Student: The target is a Streptomyces transcription factor zinc-finger domain-containing protein.

Target sequence: MSQTPDFLDGNAAAGELQSVFGTDMTMASGRCRGCDEEMVLAQAHAYLGGPGMVLRCPGCEGVLMRLVRSPSQMWLDAGGLAYVQMPVPA

Starting minibinder: SYLRAILHGGFLTLYFDENAPPYESNASLEQKRAAVRIIGNMIKNMFPGDKEARKEVEKIVKEAEKDPDFDVEEVFERLRKIWEKARN

Modelled complex:
Amino acid sequence: MSQTPDFLDGNAAAGELQSVFGTDMTMASGRCRGCDEEMVLAQAHAYLGGPGMVLRCPGCEGVLMRLVRSPSQMWLDAGGLAYVQMPVPA
Amino acid sequence: SYLRAILHGGFLTLYFDENAPPYESNASLEQKRAAVRIIGNMIKNMFPGDKEARKEVEKIVKEAEKDPDFDVEEVFERLRKIWEKARN
């Protein structure tokens, strides 16, 4: 088994992010609280398992965001991000 | 709750803690309406079984679509309160 973490490519992360935010997130950015680097959020490393997803910083591997789903709600923890920023259409 | 929204320079920035910077808006009406829709959709998607939250969000979005002078900060605060209630 590879020494690298199993993670999904950017298409899977973008799809999951769209399911949360209800808009196209391919150009959205975020800032890692752990290493202070900005990145395109859909290119963060996404790990799907069980009821949700974990996004990790591609530079420092810190957890950026966790999504956990249940039958009645989705739980979002974005404590590893200083912010998420997205363009809004004119 | 830890949701703060800032609309500035054609971007919507979401802070999930209390550390959001001071806010200054220069957004067009269309940008304000888009931001309200994005946050509203996020709430509905996060609480898909909460019919009351869905109804409240949809009402707020419709009001913003009809009122060209709506106060976007006031609407963000109303949406934040729905988020807080739905989480409990």

Tutor: Every structure and binding change here is a computed prediction, not a measurement.

Student: The first candidate makes the binder edits F11→Y and Y15→R, in the second strand. F11 touches target Q85, M86 and P87, and Y15 touches target Y83. Do they improve binding, or are they a liability?

Tutor: A predicted liability, so the start remains our reference. Both residues keep their partners, leaving the loss without a clear explanation.

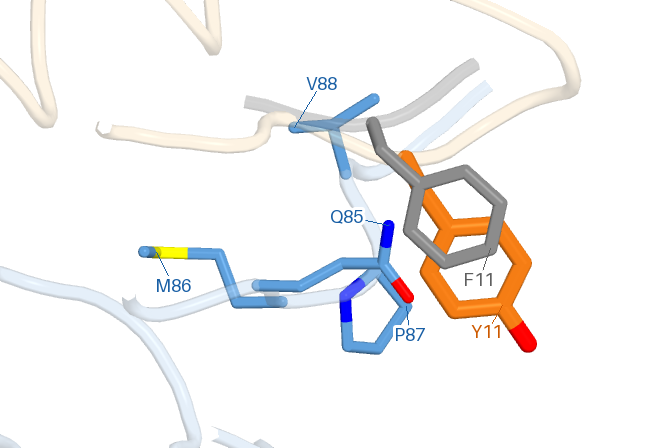
F11→Y, with the old side chain gray, the new one orange and target Q85 to V88 blue. In every panel, a dashed line is a polar contact in that particular model; the text follows the consensus of the predictions, so the two can differ.

Student: On that strand, L14 contacts target F21 and M86 and shares a backbone hydrogen bond with V84. With L14→N, is binding increased, decreased or unchanged?

Tutor: Decreased, in the model. N14 holds no lasting contact, the binder shifts, and its L7 and Q31 leave target V88. A polar amide probably suits this greasy patch poorly.

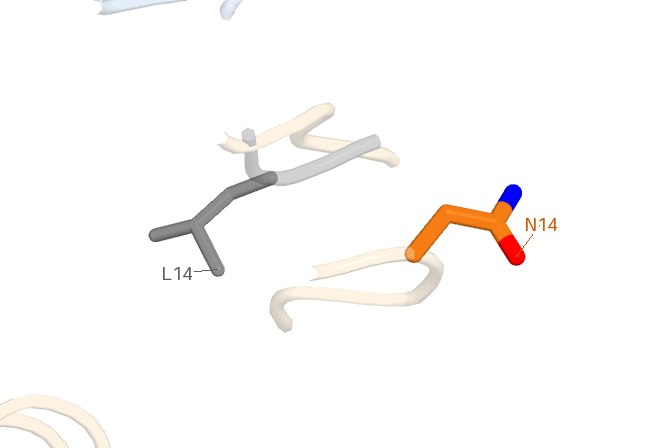
L14→N, with the old binder overlaid on the new pose.

Student: Y15 rests on target Y83, while N45, in the first helix, hydrogen-bonds to the backbone of target S19. Do Y15→H and N45→Y reduce binding?

Tutor: No, predicted binding increases, and this becomes the reference. H15 keeps Y83, while Y45 lies against target S19, V20 and M74 and forms a backbone hydrogen bond with L76. Binder F16 gains one with target A82. The ring plausibly covers nonpolar surface that asparagine cannot, though neither edit is isolated.

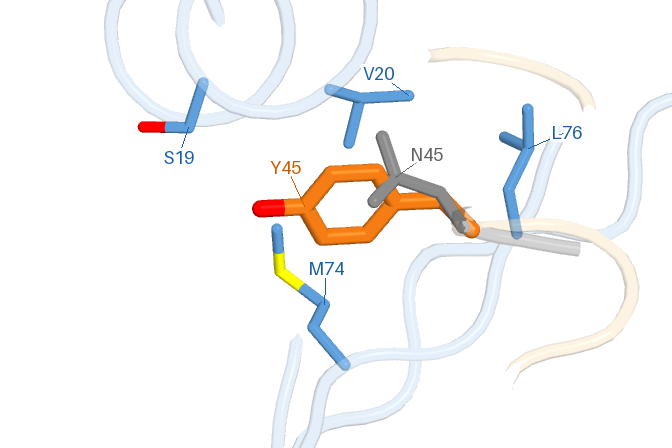
N45→Y near target S19, V20, M74 and L76, with the old binder overlaid.

Student: L12, in the second strand, meets target M86 through both packing and a backbone hydrogen bond. What's the outcome of L12→Y?

Tutor: A large predicted reduction, with no reliable placement of the binder. Tyrosine may be too bulky or polar for the space leucine fills.

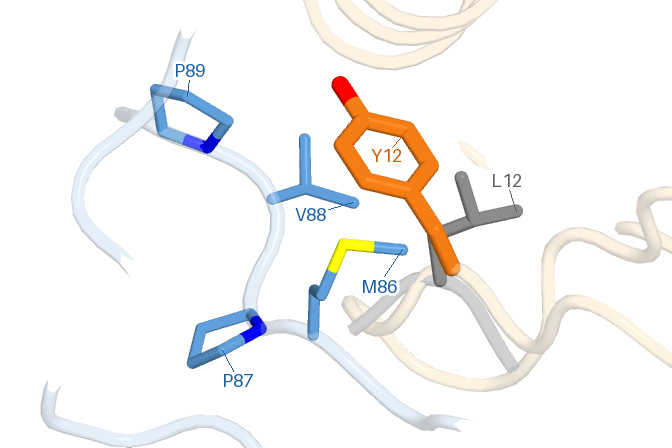
L12→Y beside target M86 to P89.

Student: Any benefit from pairing L12→Y with Y45→S, changing the residues against target M86 and against S19, V20 and M74?

Tutor: None. Predicted binding falls sharply and the docking is uncertain. L12→Y does that alone, so we cannot judge the serine.

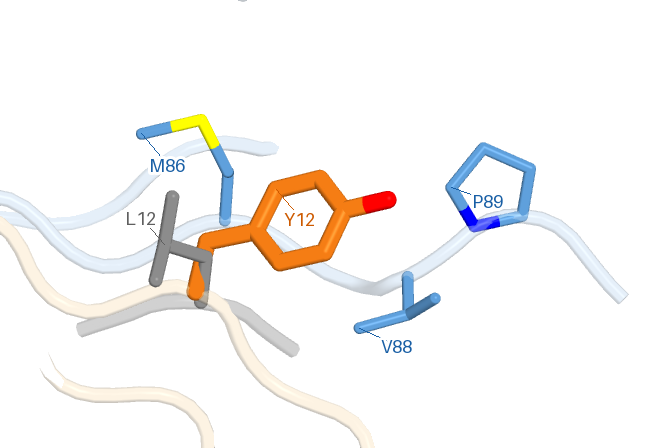
L12→Y near target M86, V88 and P89.

Student: F11 touches target Q85 to P87, and the first helix's E30, M42 and M46 touch target A90, F21 and L76, respectively. Do F11→S, E30→L, M42→N and M46→E help, or are they a liability?

Tutor: A severe predicted liability, leaving no trustworthy complex. Making three hydrophobic contacts polar is a likely cause, but the blame cannot be divided.

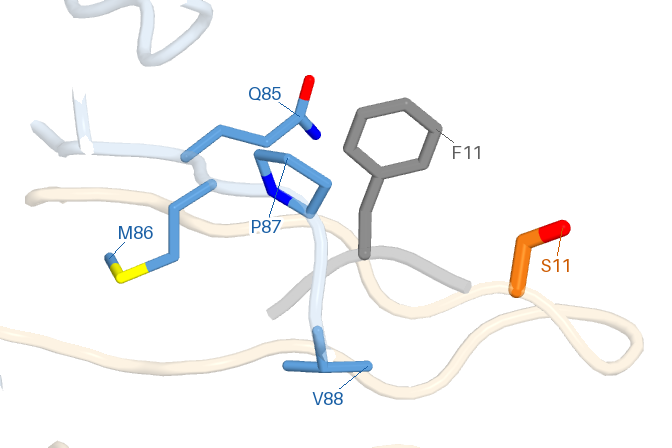
F11→S, overlaid on the earlier pose, beside target Q85 to V88.

Student: H15 touches target Y83. In the first helix, Q31 touches target V88, N41 touches target F21, and K44 has no regular partner. How would you classify H15→S, Q31→A, N41→A and K44→I?

Tutor: Greatly decreased predicted binding. The three shortened residues only graze the target, I44 finds no partner, and binder T13, F16 and P48 lose some packing. Smaller side chains probably leave gaps.

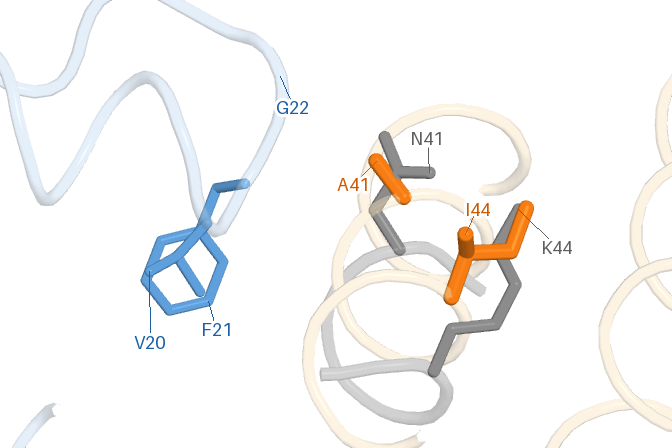
N41→A and K44→I near target V20, F21 and G22.

Student: Do F11→M and L12→N, where the strand runs along target Q85 to P87, reduce binding?

Tutor: Yes, steeply in the prediction, and no dependable arrangement emerges. Like the tyrosine result, this suggests position 12 needs a leucine-like hydrophobe, although M11 may contribute.

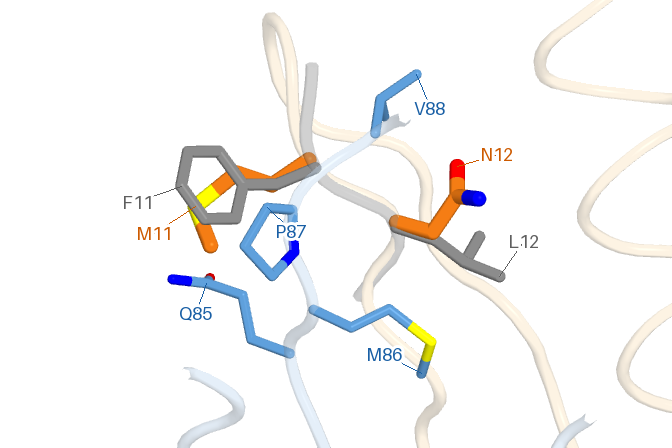
F11→M and L12→N beside target Q85 to V88.

Student: L7, in the first strand, touches target V88, and Y45 covers target S19, V20 and M74. What is the expected effect of L7→E with Y45→W?

Tutor: Expected to diminish binding. E7 only brushes V88. W45 keeps the packing and reaches target L67, but loses the backbone bond to L76. Either charge beside valine or an oversized ring could be responsible.

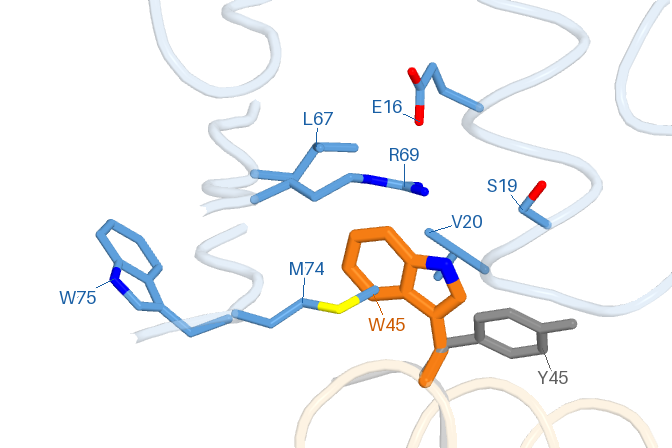
Y45→W near target S19, V20, L67 and M74, with the old binder overlaid.

Student: F11 and L12 line target Q85 to P87, E30 meets target A90, and the first helix's I38 contacts target F21, T23 and M86. What's the outcome of F11→Q, L12→K, E30→A and I38→F?

Tutor: A major computed reduction, with the binder's position unresolved. Lysine may bury a charge and phenylalanine may crowd the helix, but these effects are inseparable here.

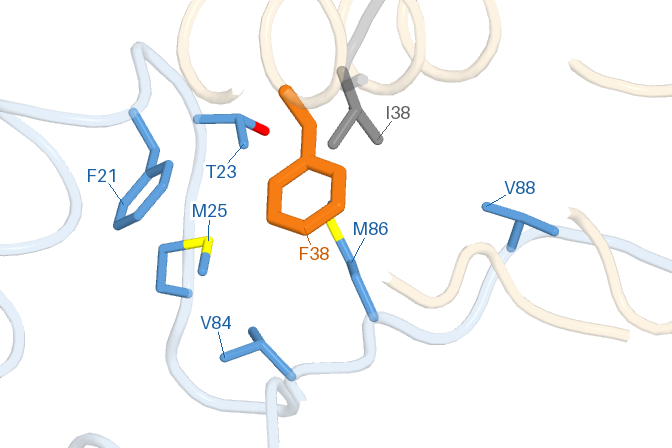
I38→F among target F21, T23, M25 and M86.

Student: Any benefit from Y45→N, at target S19, V20 and M74, with V72→P, E73→K and R87→K, off the interface in the third helix?

Tutor: None; it's a predicted liability. N45 has just a hydrogen bond to the S19 backbone. That supports a role for the ring, though proline could also disturb its helix.

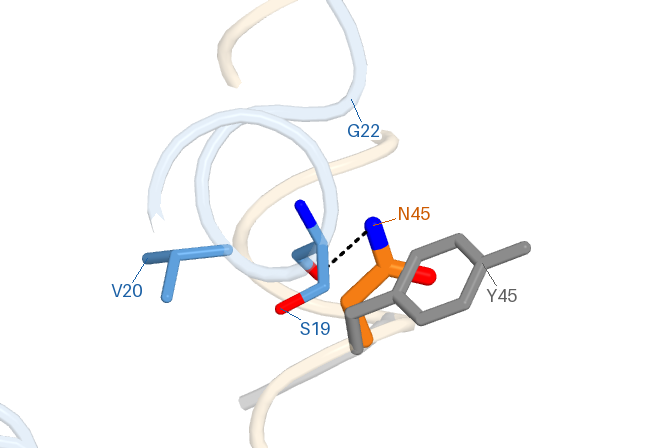
Y45→N near target S19, V20 and G22, with the old binder overlaid.

Student: E30 touches target A90, and M46 touches target L76. Do E30→Y and M46→I improve binding or hurt it?

Tutor: Neither; the prediction is about level, so the reference stays. Y30 skims target P89 and A90, while I46 keeps L76, suggesting another hydrophobe can serve there.

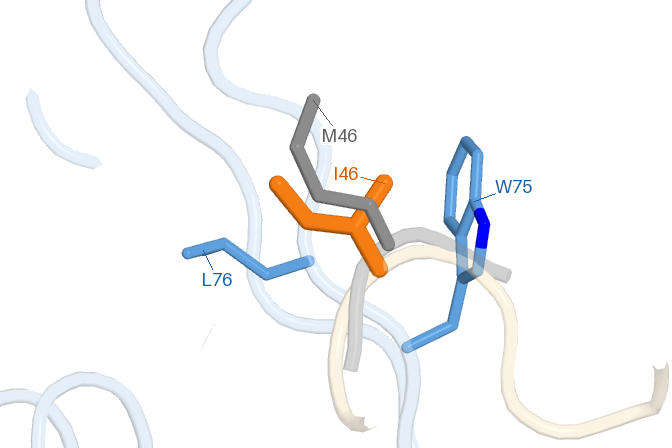
M46→I beside target W75 and L76.

Student: Binder Y23 sits in a loop without a consistent target contact. Does Y23→S leave binding increased, decreased or unchanged?

Tutor: Increased, by prediction, and this candidate becomes the reference. S23 has no consistent partner either, so contacts don't explain the gain.

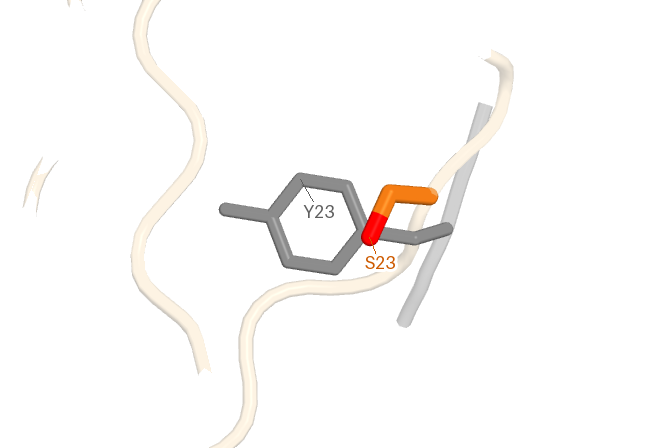
Y23→S, with no target residue close enough to draw.

Student: F11 touches target Q85 to P87, H15 target Y83, and Y45 the target's V20 patch. The third helix's I82 is off the interface. Do F11→Y, H15→Y, Y45→N and I82→V reduce binding?

Tutor: Yes, modelled binding drops. Both tyrosines retain their partners. N45 contacts V20 and keeps the backbone bond to target L76, but loses S19 and M74, hinting that packing matters beyond that bond.

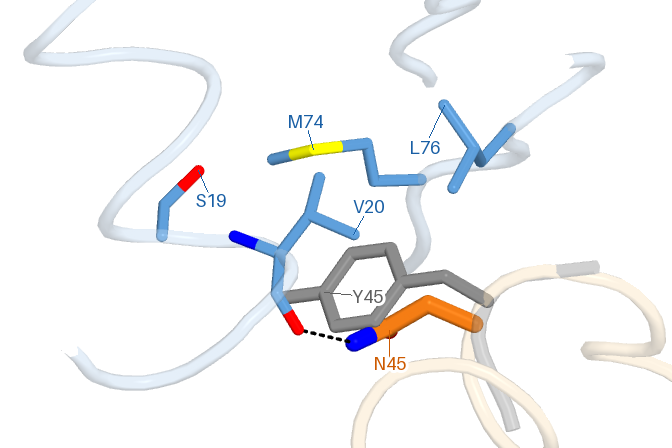
Y45→N near target S19, V20, M74 and L76.

Student: A35, in the first helix, has no stable target contact. What should I expect from A35→S?

Tutor: Essentially no effect on predicted binding, and it isn't kept. Serine just grazes target V88, probably too lightly to matter.

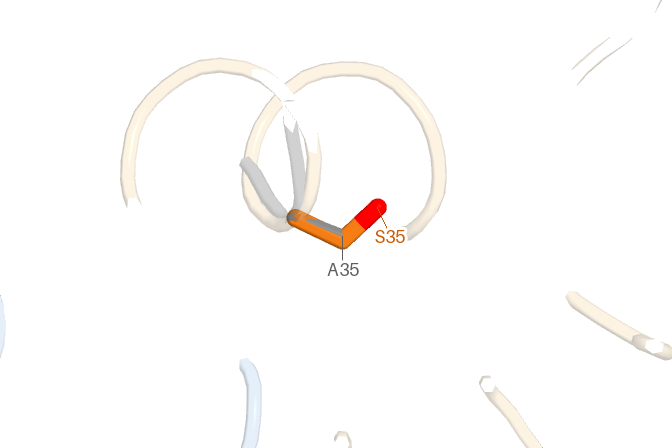
A35→S, with no target residue near enough to show.

Student: L14 lies against target V84 and M86, while binder E24, in a loop, and V72 and I82 lie off the interface. What's the outcome of L14→I, E24→L, V72→I and I82→V?

Tutor: A predicted improvement, giving a new reference. I14 keeps its packing and backbone bond with V84 but loses M86, and binder F16 gains target A78. Isoleucine stays hydrophobic, unlike asparagine, and its branching may favor the strand, but no single edit can take credit.

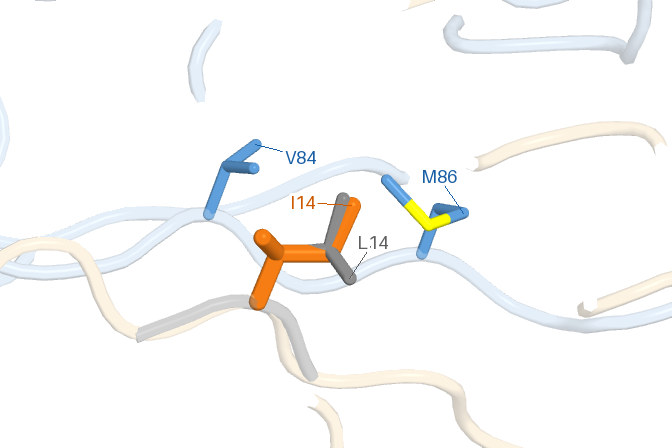
L14→I beside target V84 and M86.

Student: Which design is best overall?

Tutor: That one, predicted to bind far better than the start. It carries L14→I, Y15→H, Y23→S, E24→L, N45→Y, V72→I and I82→V.

Its sequence: SYLRAILHGGFLTIHFDENAPPSLSNASLEQKRAAVRIIGNMIKYMFPGDKEARKEVEKIVKEAEKDPDFDIEEVFERLRKVWEKARN

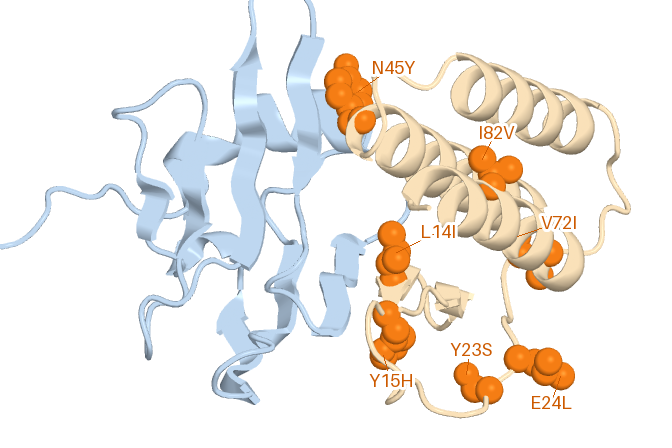
The final complex, with the target pale blue, the binder pale orange and changed side chains as orange spheres.

Student: What does this target want from a binder?

Tutor: The predictions favor a strand and flanking loops whose positions 10, 12, 14 and 16 pair their backbones with target V88, M86, V84 and A82. They favor leucine at 12, isoleucine or leucine at 14, and rings at 11, 15 and 16, although 16 is never varied. Alongside, the helix sets hydrophobic I38 and M42 against target F21, Y45 against target V20 and M74, and methionine or isoleucine at 46 against target L76.

They argue against tyrosine at 12 and asparagine at 14. Less certainly, since those edits come in groups, they disfavor making other hydrophobic contacts polar, shrinking 15, 31 and 41 together, or replacing Y45.